User: An aspartate sits in an acidic loop of this target, a Rap1a immunity protein domain-containing protein from Chromatiaceae. How does the antibody Fv meet it?

Target: MMKTHALPLALLCAATLASQGAGATDEASFRFDTTANLYEVCALTEDSPGFVVANQACRAFIEATVQYHDEISARRKLKRLVCYPKGTTIEDGKQVFIAWADRQSDDAKLMAEQPVVGLVRALAAKYPCERR

Starting Fv, numbered sequentially along each chain: VH: QVQLQQSDAELVKPGASVKISCKASGYTFTDNFMHWVKQKPEQGLEWIGYIYLKKDEIKYNEKFKGKATLTADKSSSTAYMQLNSLTSEDSAVYFCKMSGEGYWGQGTTLTVSS VL: DIVMTQSQKFMSTSLGNRVSVTCKASQNVKFGVAWFQQKPGQSPKTLIYSTRTRISGVPDRFTGSGSGTDFTLTINNVQSEDLAEYFCQQDRSLPYTFGGGTKLEIK

This is the structural model for those sequences.
């Protein structure tokens, strides 16, 4: 039985170091770690080279958030956080979020929250539910 | 590969008009903004305007309204910029630039000389 | 109009060094800044848009940073082919406006 413990461990360390430099920066453009990241992606204009992909990512994120909120509220009979009128579109939600984030962009705590929290804050501010 | 091919250099007299072309190949012409930019030696770059056929939208820098007219021909994938009432101040290199891939045309040198 | 100011017109460096080209906007432009490279006798080439997003094919030694009014293009490990003039542009508000340029010389 061959004893190769030292050599395999050295190879694993070298491979680990090589992989650390390869991938991290390529993902940054479409990460949704924070409200600020979602804002950067959603606020990209049609004139920008990456607009088509960024817009698709932004709209998909908004649609998924709205669908989950609507489903959970209906199935669990939970109090709604957002009460948009009939006919409100995903594009409307995008513009509401951009406008809200434009106003809040200097608030480091708000911009550091999870992106879904920032999105729901923006939508709820524009589309409040009636209080009794 | 995307290419923007501009028309050849022009030498014209003051008061004349010129029409510079920018032919796009290798991408969807109507889905992109086509910008025009002026460069004078040692004076940097000035944005003239854009044409965006997807929305029938044309925008001008106020400095160039009345001087420049932007048009396009969808069938030939060619954008045009007409410059009117030329003076020596219009002598420059003019570039077209598209939005989607960030590439620039090769430039068209305009010389206005009496 | 939003004025984009590149305070250094000329910079000189050596191969392998790190240089930073700065650009200041007269108003808040959020992330709406692009960077262009123009080599002698050539048309400009887009390097970066939206402050820090590289165009495909641009080496990762070019990085953009900043937000609001203060923006930086950083070139790590400067190469001989980086001899060029570098321009910033804001594209947040019409009319779009360019900085005056920074010429990078390599000793």

Reply: That is target Asp47, hydrogen-bonded by VH His35 and VL Tyr96. VH also holds neighboring Glu46, while VL reaches target Glu40 and Asp102. All structures and binding changes here come from computer prediction, without any measurement.

User: Is binding preserved with VH Tyr52 to Leu and VH Lys55 to Asp?

Reply: No, predicted binding falls sharply. Tyr52 hydrogen-bonds to target Glu46, and Lys55 forms a salt bridge with it. The variant cannot be placed reliably, but leucine lacks a donor and aspartate probably repels the glutamate.

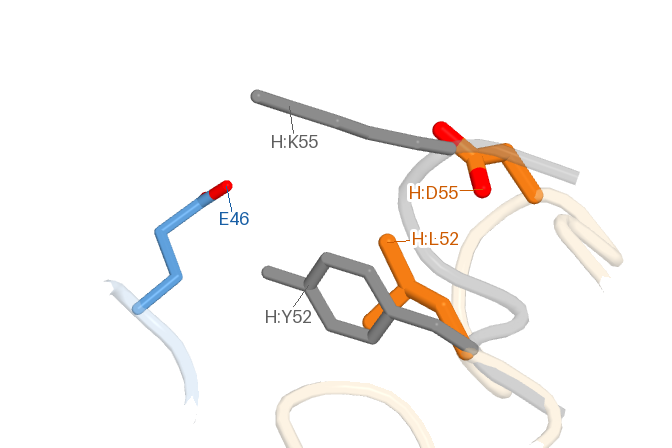
VH Tyr52 to Leu and Lys55 to Asp overlaid on the earlier pose by target Glu46, with old side chains gray, new ones orange and the target blue. In every panel, a dashed line is a polar contact in that particular model; the text follows the consensus of the predictions, so the two can differ.

User: Where does VH Tyr52 to Leu with VL Tyr96 to Phe stand?

Reply: Far behind the start in the prediction, with an uncertain pose. The hydroxyls that bond to target Glu46 and Asp47 both disappear, and their effects cannot be separated.

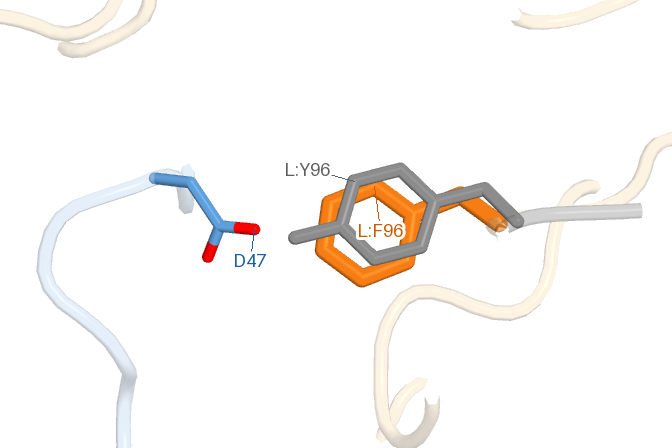
VL Tyr96 to Phe beside target Asp47.

User: Does VH Thr30 to Val gain affinity?

Reply: No, predicted affinity is about unchanged. Neither side chain at this CDR-H1 position keeps in contact with the target, and the start remains the best design so far.

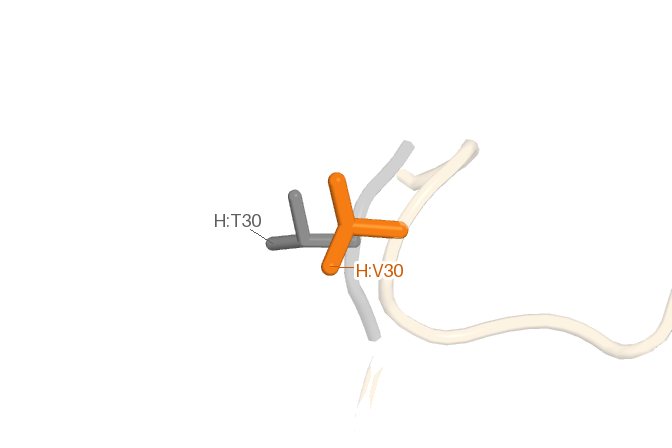
VH Thr30 to Val, with no target residue close enough to draw.

User: Do VL Ser50 to Glu and VL Ile55 to Phe leave binding intact?

Reply: No, they severely impair modelled binding. In CDR-L2, Ser50 grazes target Leu44 and Ile55 rests against Pro49. No dependable pose emerges; added charge near target Glu40 or added bulk could be responsible.

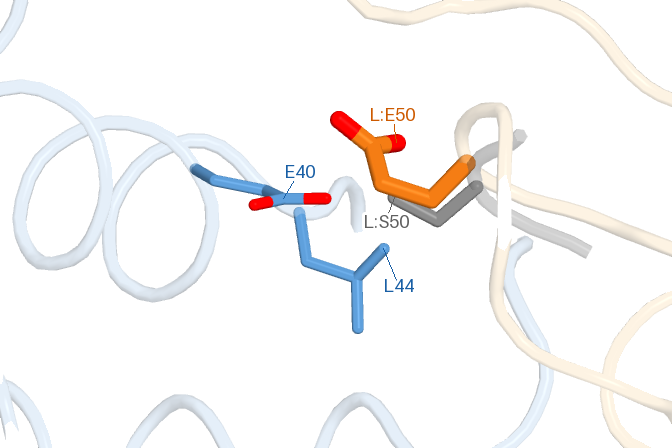
VL Ser50 to Glu near target Glu40 and Leu44.

User: Is binding preserved with VH Phe33 to Lys and VH Lys55 to His?

Reply: No, it is predicted to weaken, and the pose is unclear. Phe33 lies against target Glu46 and Asp47. Lysine offers them a favorable charge but no flat surface, while the shorter, mostly neutral histidine probably cannot maintain Lys55's salt bridge.

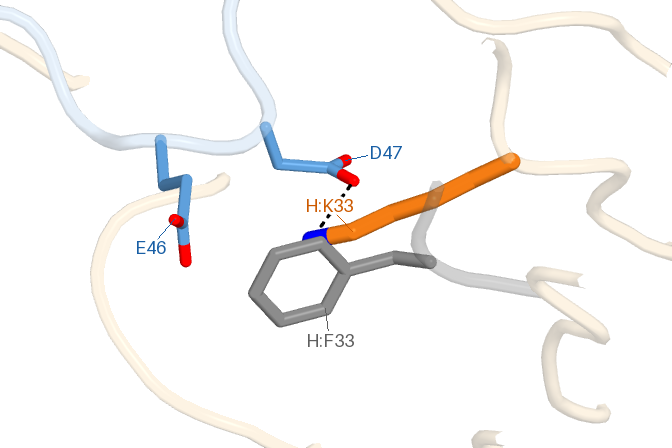
VH Phe33 to Lys beside target Glu46 and Asp47.

User: Where does the step with VH Phe33 to Arg and VH His35 to Lys stand?

Reply: Far behind the start, as computed, without a trustworthy pose. It replaces the ring against the acidic loop and a hydrogen-bond partner of target Asp47. Complementary charge alone seems insufficient here.

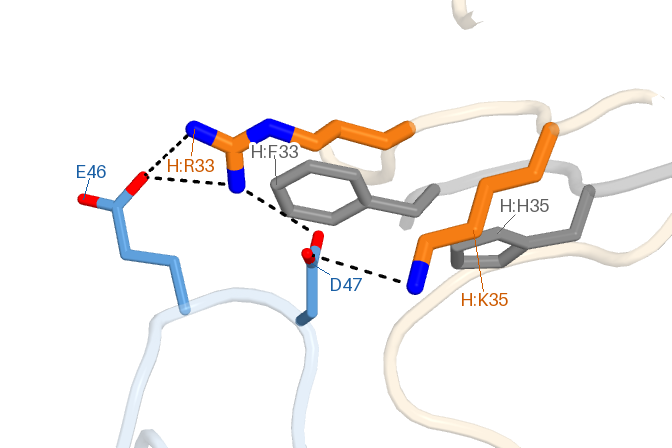
VH Phe33 to Arg and His35 to Lys beside target Glu46 and Asp47.

User: Do VH Tyr52 to His and VL Arg52 to Asn raise affinity?

Reply: No, expected affinity drops steeply. The originals hydrogen-bond to target Glu46 and form a salt bridge with Glu40, respectively. The new arrangement is unresolved, but shorter side chains may fail to reach either acid.

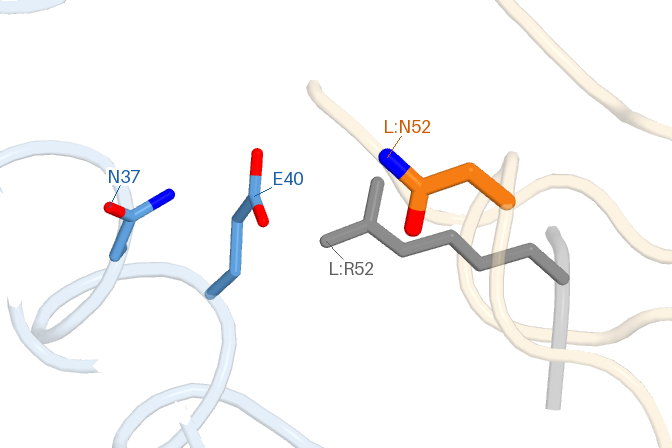
VL Arg52 to Asn near target Asn37 and Glu40.

User: Do VH Phe33 to Asp and VH Tyr52 to Arg leave binding intact?

Reply: No, predicted binding is much poorer, with no reliable placement. Both rings beside target Glu46 are gone, and the aspartate would face two like charges. The start is still the best design so far.

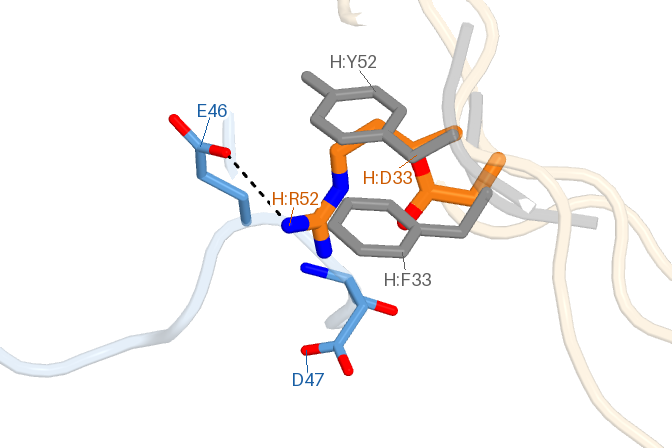
VH Phe33 to Asp and Tyr52 to Arg beside target Glu46 and Asp47.

User: Is binding preserved with VH Phe33 to His and VL Gly32 to Gln?

Reply: Preserved and improved in the prediction, so both carry forward. His33 lies against target Glu46 and Asp47 as phenylalanine does, and its polar ring may suit them. Neither residue at VL 32 makes a lasting contact here, and VL Tyr96's bond to Asp47 drops out, so the contacts do not explain the gain.

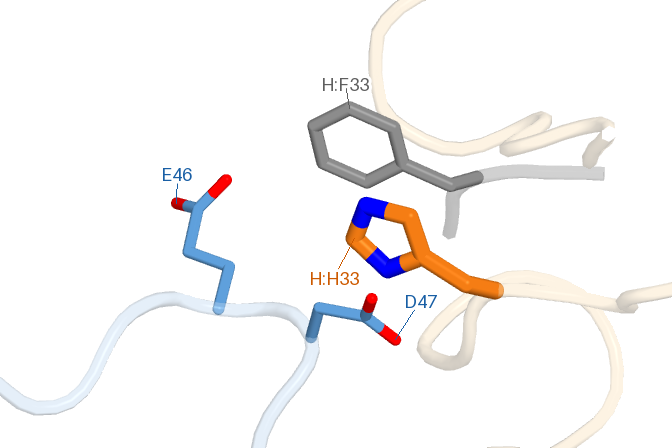
VH Phe33 to His beside target Glu46 and Asp47.

User: Where does VL Tyr49 to Glu with VL Ser50 to Asp stand?

Reply: Far behind the best design so far, by prediction. Framework Tyr49 covers target Leu44 and Pro49, while Ser50 brushes Glu40 and Leu44. The pose is uncertain, but two acids probably suit neither the nonpolar patch nor the glutamate.

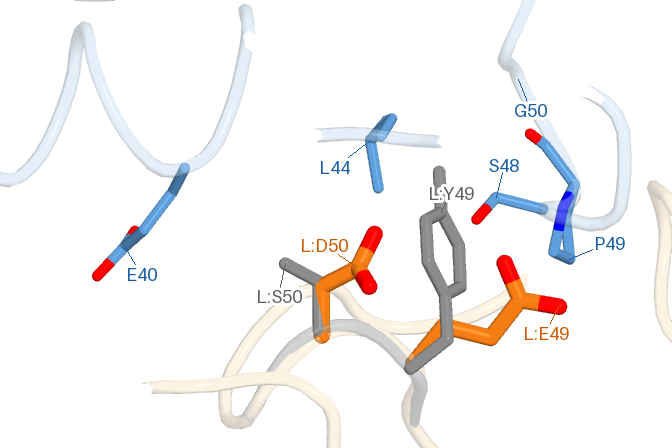
VL Tyr49 to Glu and Ser50 to Asp overlaid on the earlier pose near target Glu40, Leu44 and Pro49.

User: Do VH His33 to Phe and VH Tyr52 to Phe add affinity?

Reply: No, computed affinity is about level, so neither is kept. Both rings still lie against the acidic loop. Position 52 loses its hydrogen bond to target Glu46, while VH Lys54 gains a salt bridge there. The ring may matter more than its hydroxyl.

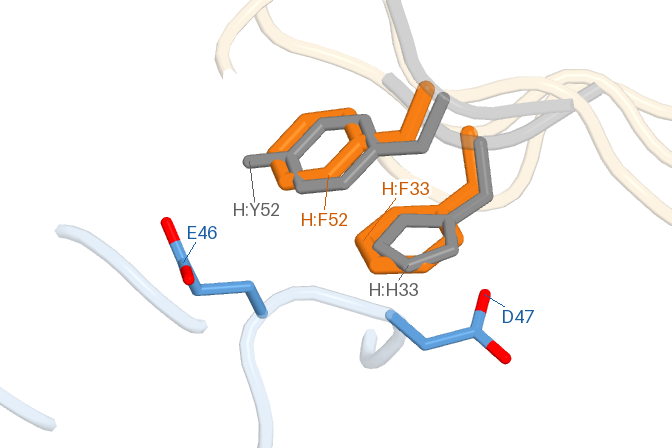
VH His33 to Phe and Tyr52 to Phe beside target Glu46 and Asp47.

User: Does VL Thr53 to Tyr leave binding intact?

Reply: Yes, and it improves predicted binding, giving a new best design so far. Threonine has no stable contact, whereas tyrosine reaches target Ser29, Phe30, Glu40 and Val41 and hydrogen-bonds to Glu40. VL Arg52 also settles against Glu40. This lone replacement likely works by covering unused surface while satisfying an acid.

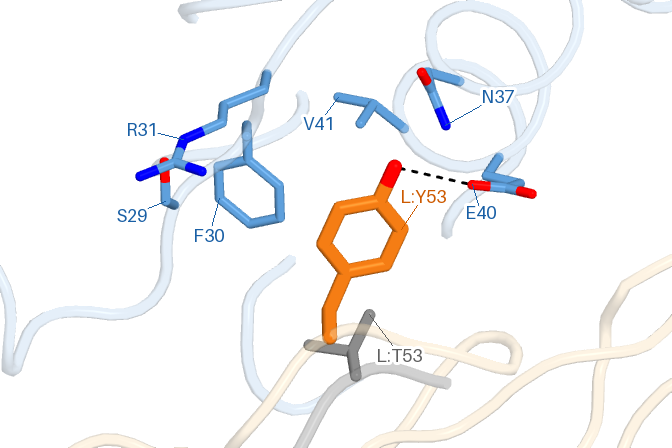
VL Thr53 to Tyr among target Ser29, Phe30, Glu40 and Val41.

User: Is binding preserved with VL Phe31 to Lys and VL Tyr53 to Asp?

Reply: No, the model shows a large reduction and a shifted pose. Lys31 gains a salt bridge to target Glu40 but loses phenylalanine's contact with Tyr39, and Asp53 loses all the tyrosine's contacts. One ion pair apparently cannot make up for two rings.

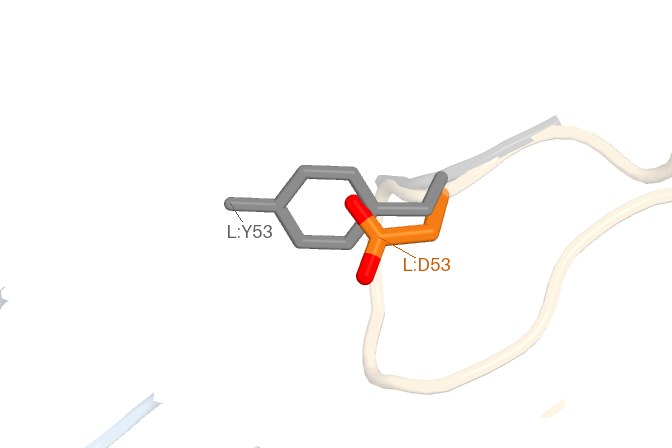
VL Tyr53 to Asp, with the old binder overlaid on the new pose and no target residue close enough to draw.

User: Where does VL Tyr49 to Ser with VL Arg92 to Ser stand?

Reply: Far behind in predicted binding. Of target Leu44, Pro49 and Gly50, position 49 keeps only Pro49, and position 92 loses its salt bridge to Asp102. The pose moves, parting VH Tyr52 from Glu46. VL Lys30 takes over Asp102, seemingly without making up the loss.

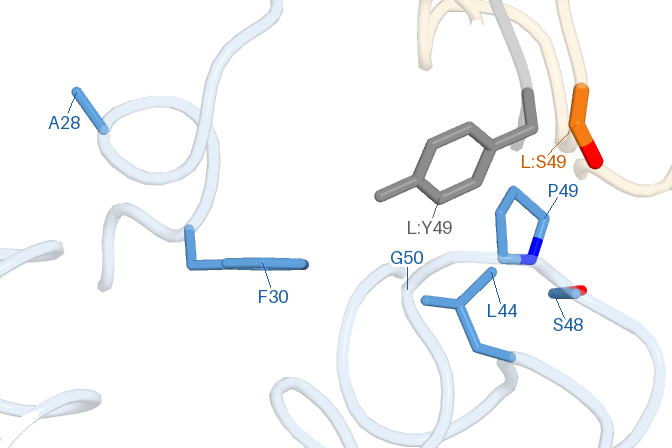
VL Tyr49 to Ser near target Leu44, Pro49 and Gly50.

User: Do VL Ser93 to Thr and VL Tyr96 to Arg gain affinity?

Reply: Yes, predicted affinity improves, and both are kept. In CDR-L3, arginine turns what is at most a hydrogen bond to target Asp47 into a salt bridge and also bonds to Thr45. VH His33 and His35 now bond to the loop's backbone, though VL Ile55 leaves Pro49. Position 93 makes no steady contact either way, so arginine is the likelier cause, but it is not tested alone.

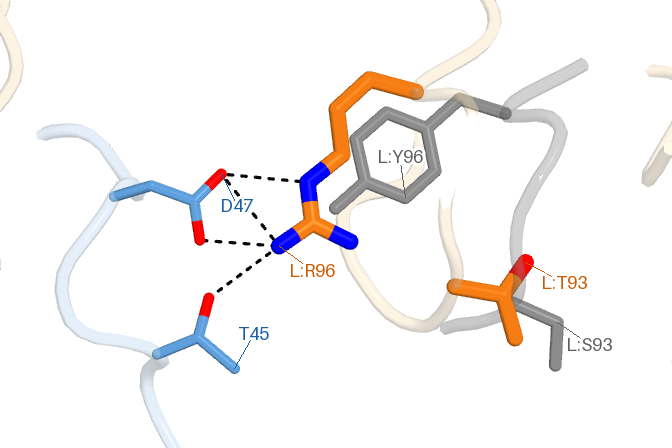
VL Tyr96 to Arg and Ser93 to Thr, with target Thr45 and Asp47.

User: Do VL Ser50 to Trp and VL Tyr53 to Ser leave binding intact?

Reply: No, modelled binding suffers badly. Tryptophan trades serine's bond to the target Glu40 backbone for contacts with Ala43, Leu44 and Ser48, while Ser53 loses the tyrosine's patch. The pose shifts and both VH histidines lose their backbone bonds. Crowding, lost packing or both could account for it.

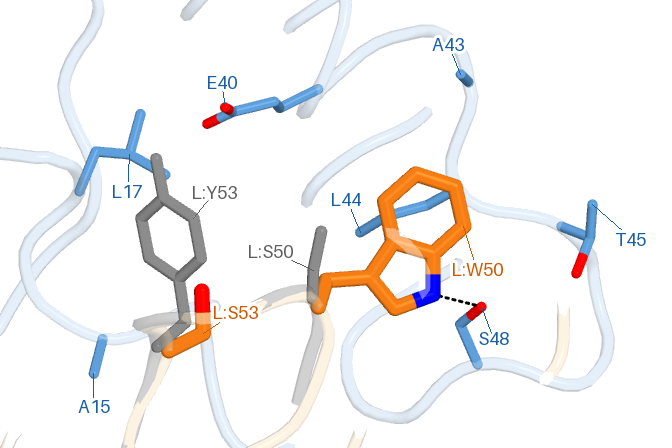
VL Ser50 to Trp and Tyr53 to Ser, with the old binder overlaid on the new pose near target Glu40, Ala43, Leu44 and Ser48.

User: Which design comes out best overall?

Reply: The one with VH Phe33 to His and VL Gly32 to Gln, Thr53 to Tyr, Ser93 to Thr and Tyr96 to Arg. Its predicted binding far exceeds the start's, with a confidently modelled interface in which VL Gln32 bonds to the target Ala43 backbone.

Final Fv: VH: QVQLQQSDAELVKPGASVKISCKASGYTFTDNHMHWVKQKPEQGLEWIGYIYLKKDEIKYNEKFKGKATLTADKSSSTAYMQLNSLTSEDSAVYFCKMSGEGYWGQGTTLTVSS VL: DIVMTQSQKFMSTSLGNRVSVTCKASQNVKFQVAWFQQKPGQSPKTLIYSTRYRISGVPDRFTGSGSGTDFTLTINNVQSEDLAEYFCQQDRTLPRTFGGGTKLEIK

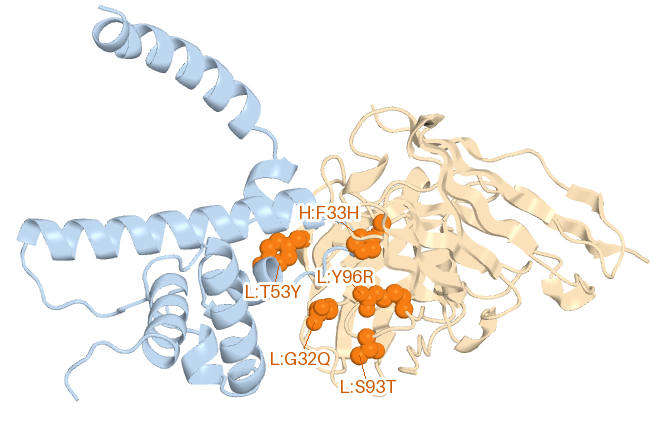
The final complex, with the target pale blue, the binder pale orange and side chains that differ from the start as orange spheres.

User: What does this target want from a binder?

Reply: The predictions favor rings against its acids, with positive charges at particular positions. Target Glu46 and Asp47 suit rings at VH 33 and 52, alongside VH His35, VH Lys55 and VL Arg96. Target Glu40 and its surroundings suit VL Phe31, Arg52 and especially Tyr53. VL Tyr49 covers target Leu44 and Pro49, and VL Arg92 pairs with Asp102.

They disfavor adding acids near the target's own, exchanging contact rings for charged or small side chains, and enlarging VL Ser50. Those warnings come from paired replacements, so each position's share remains uncertain.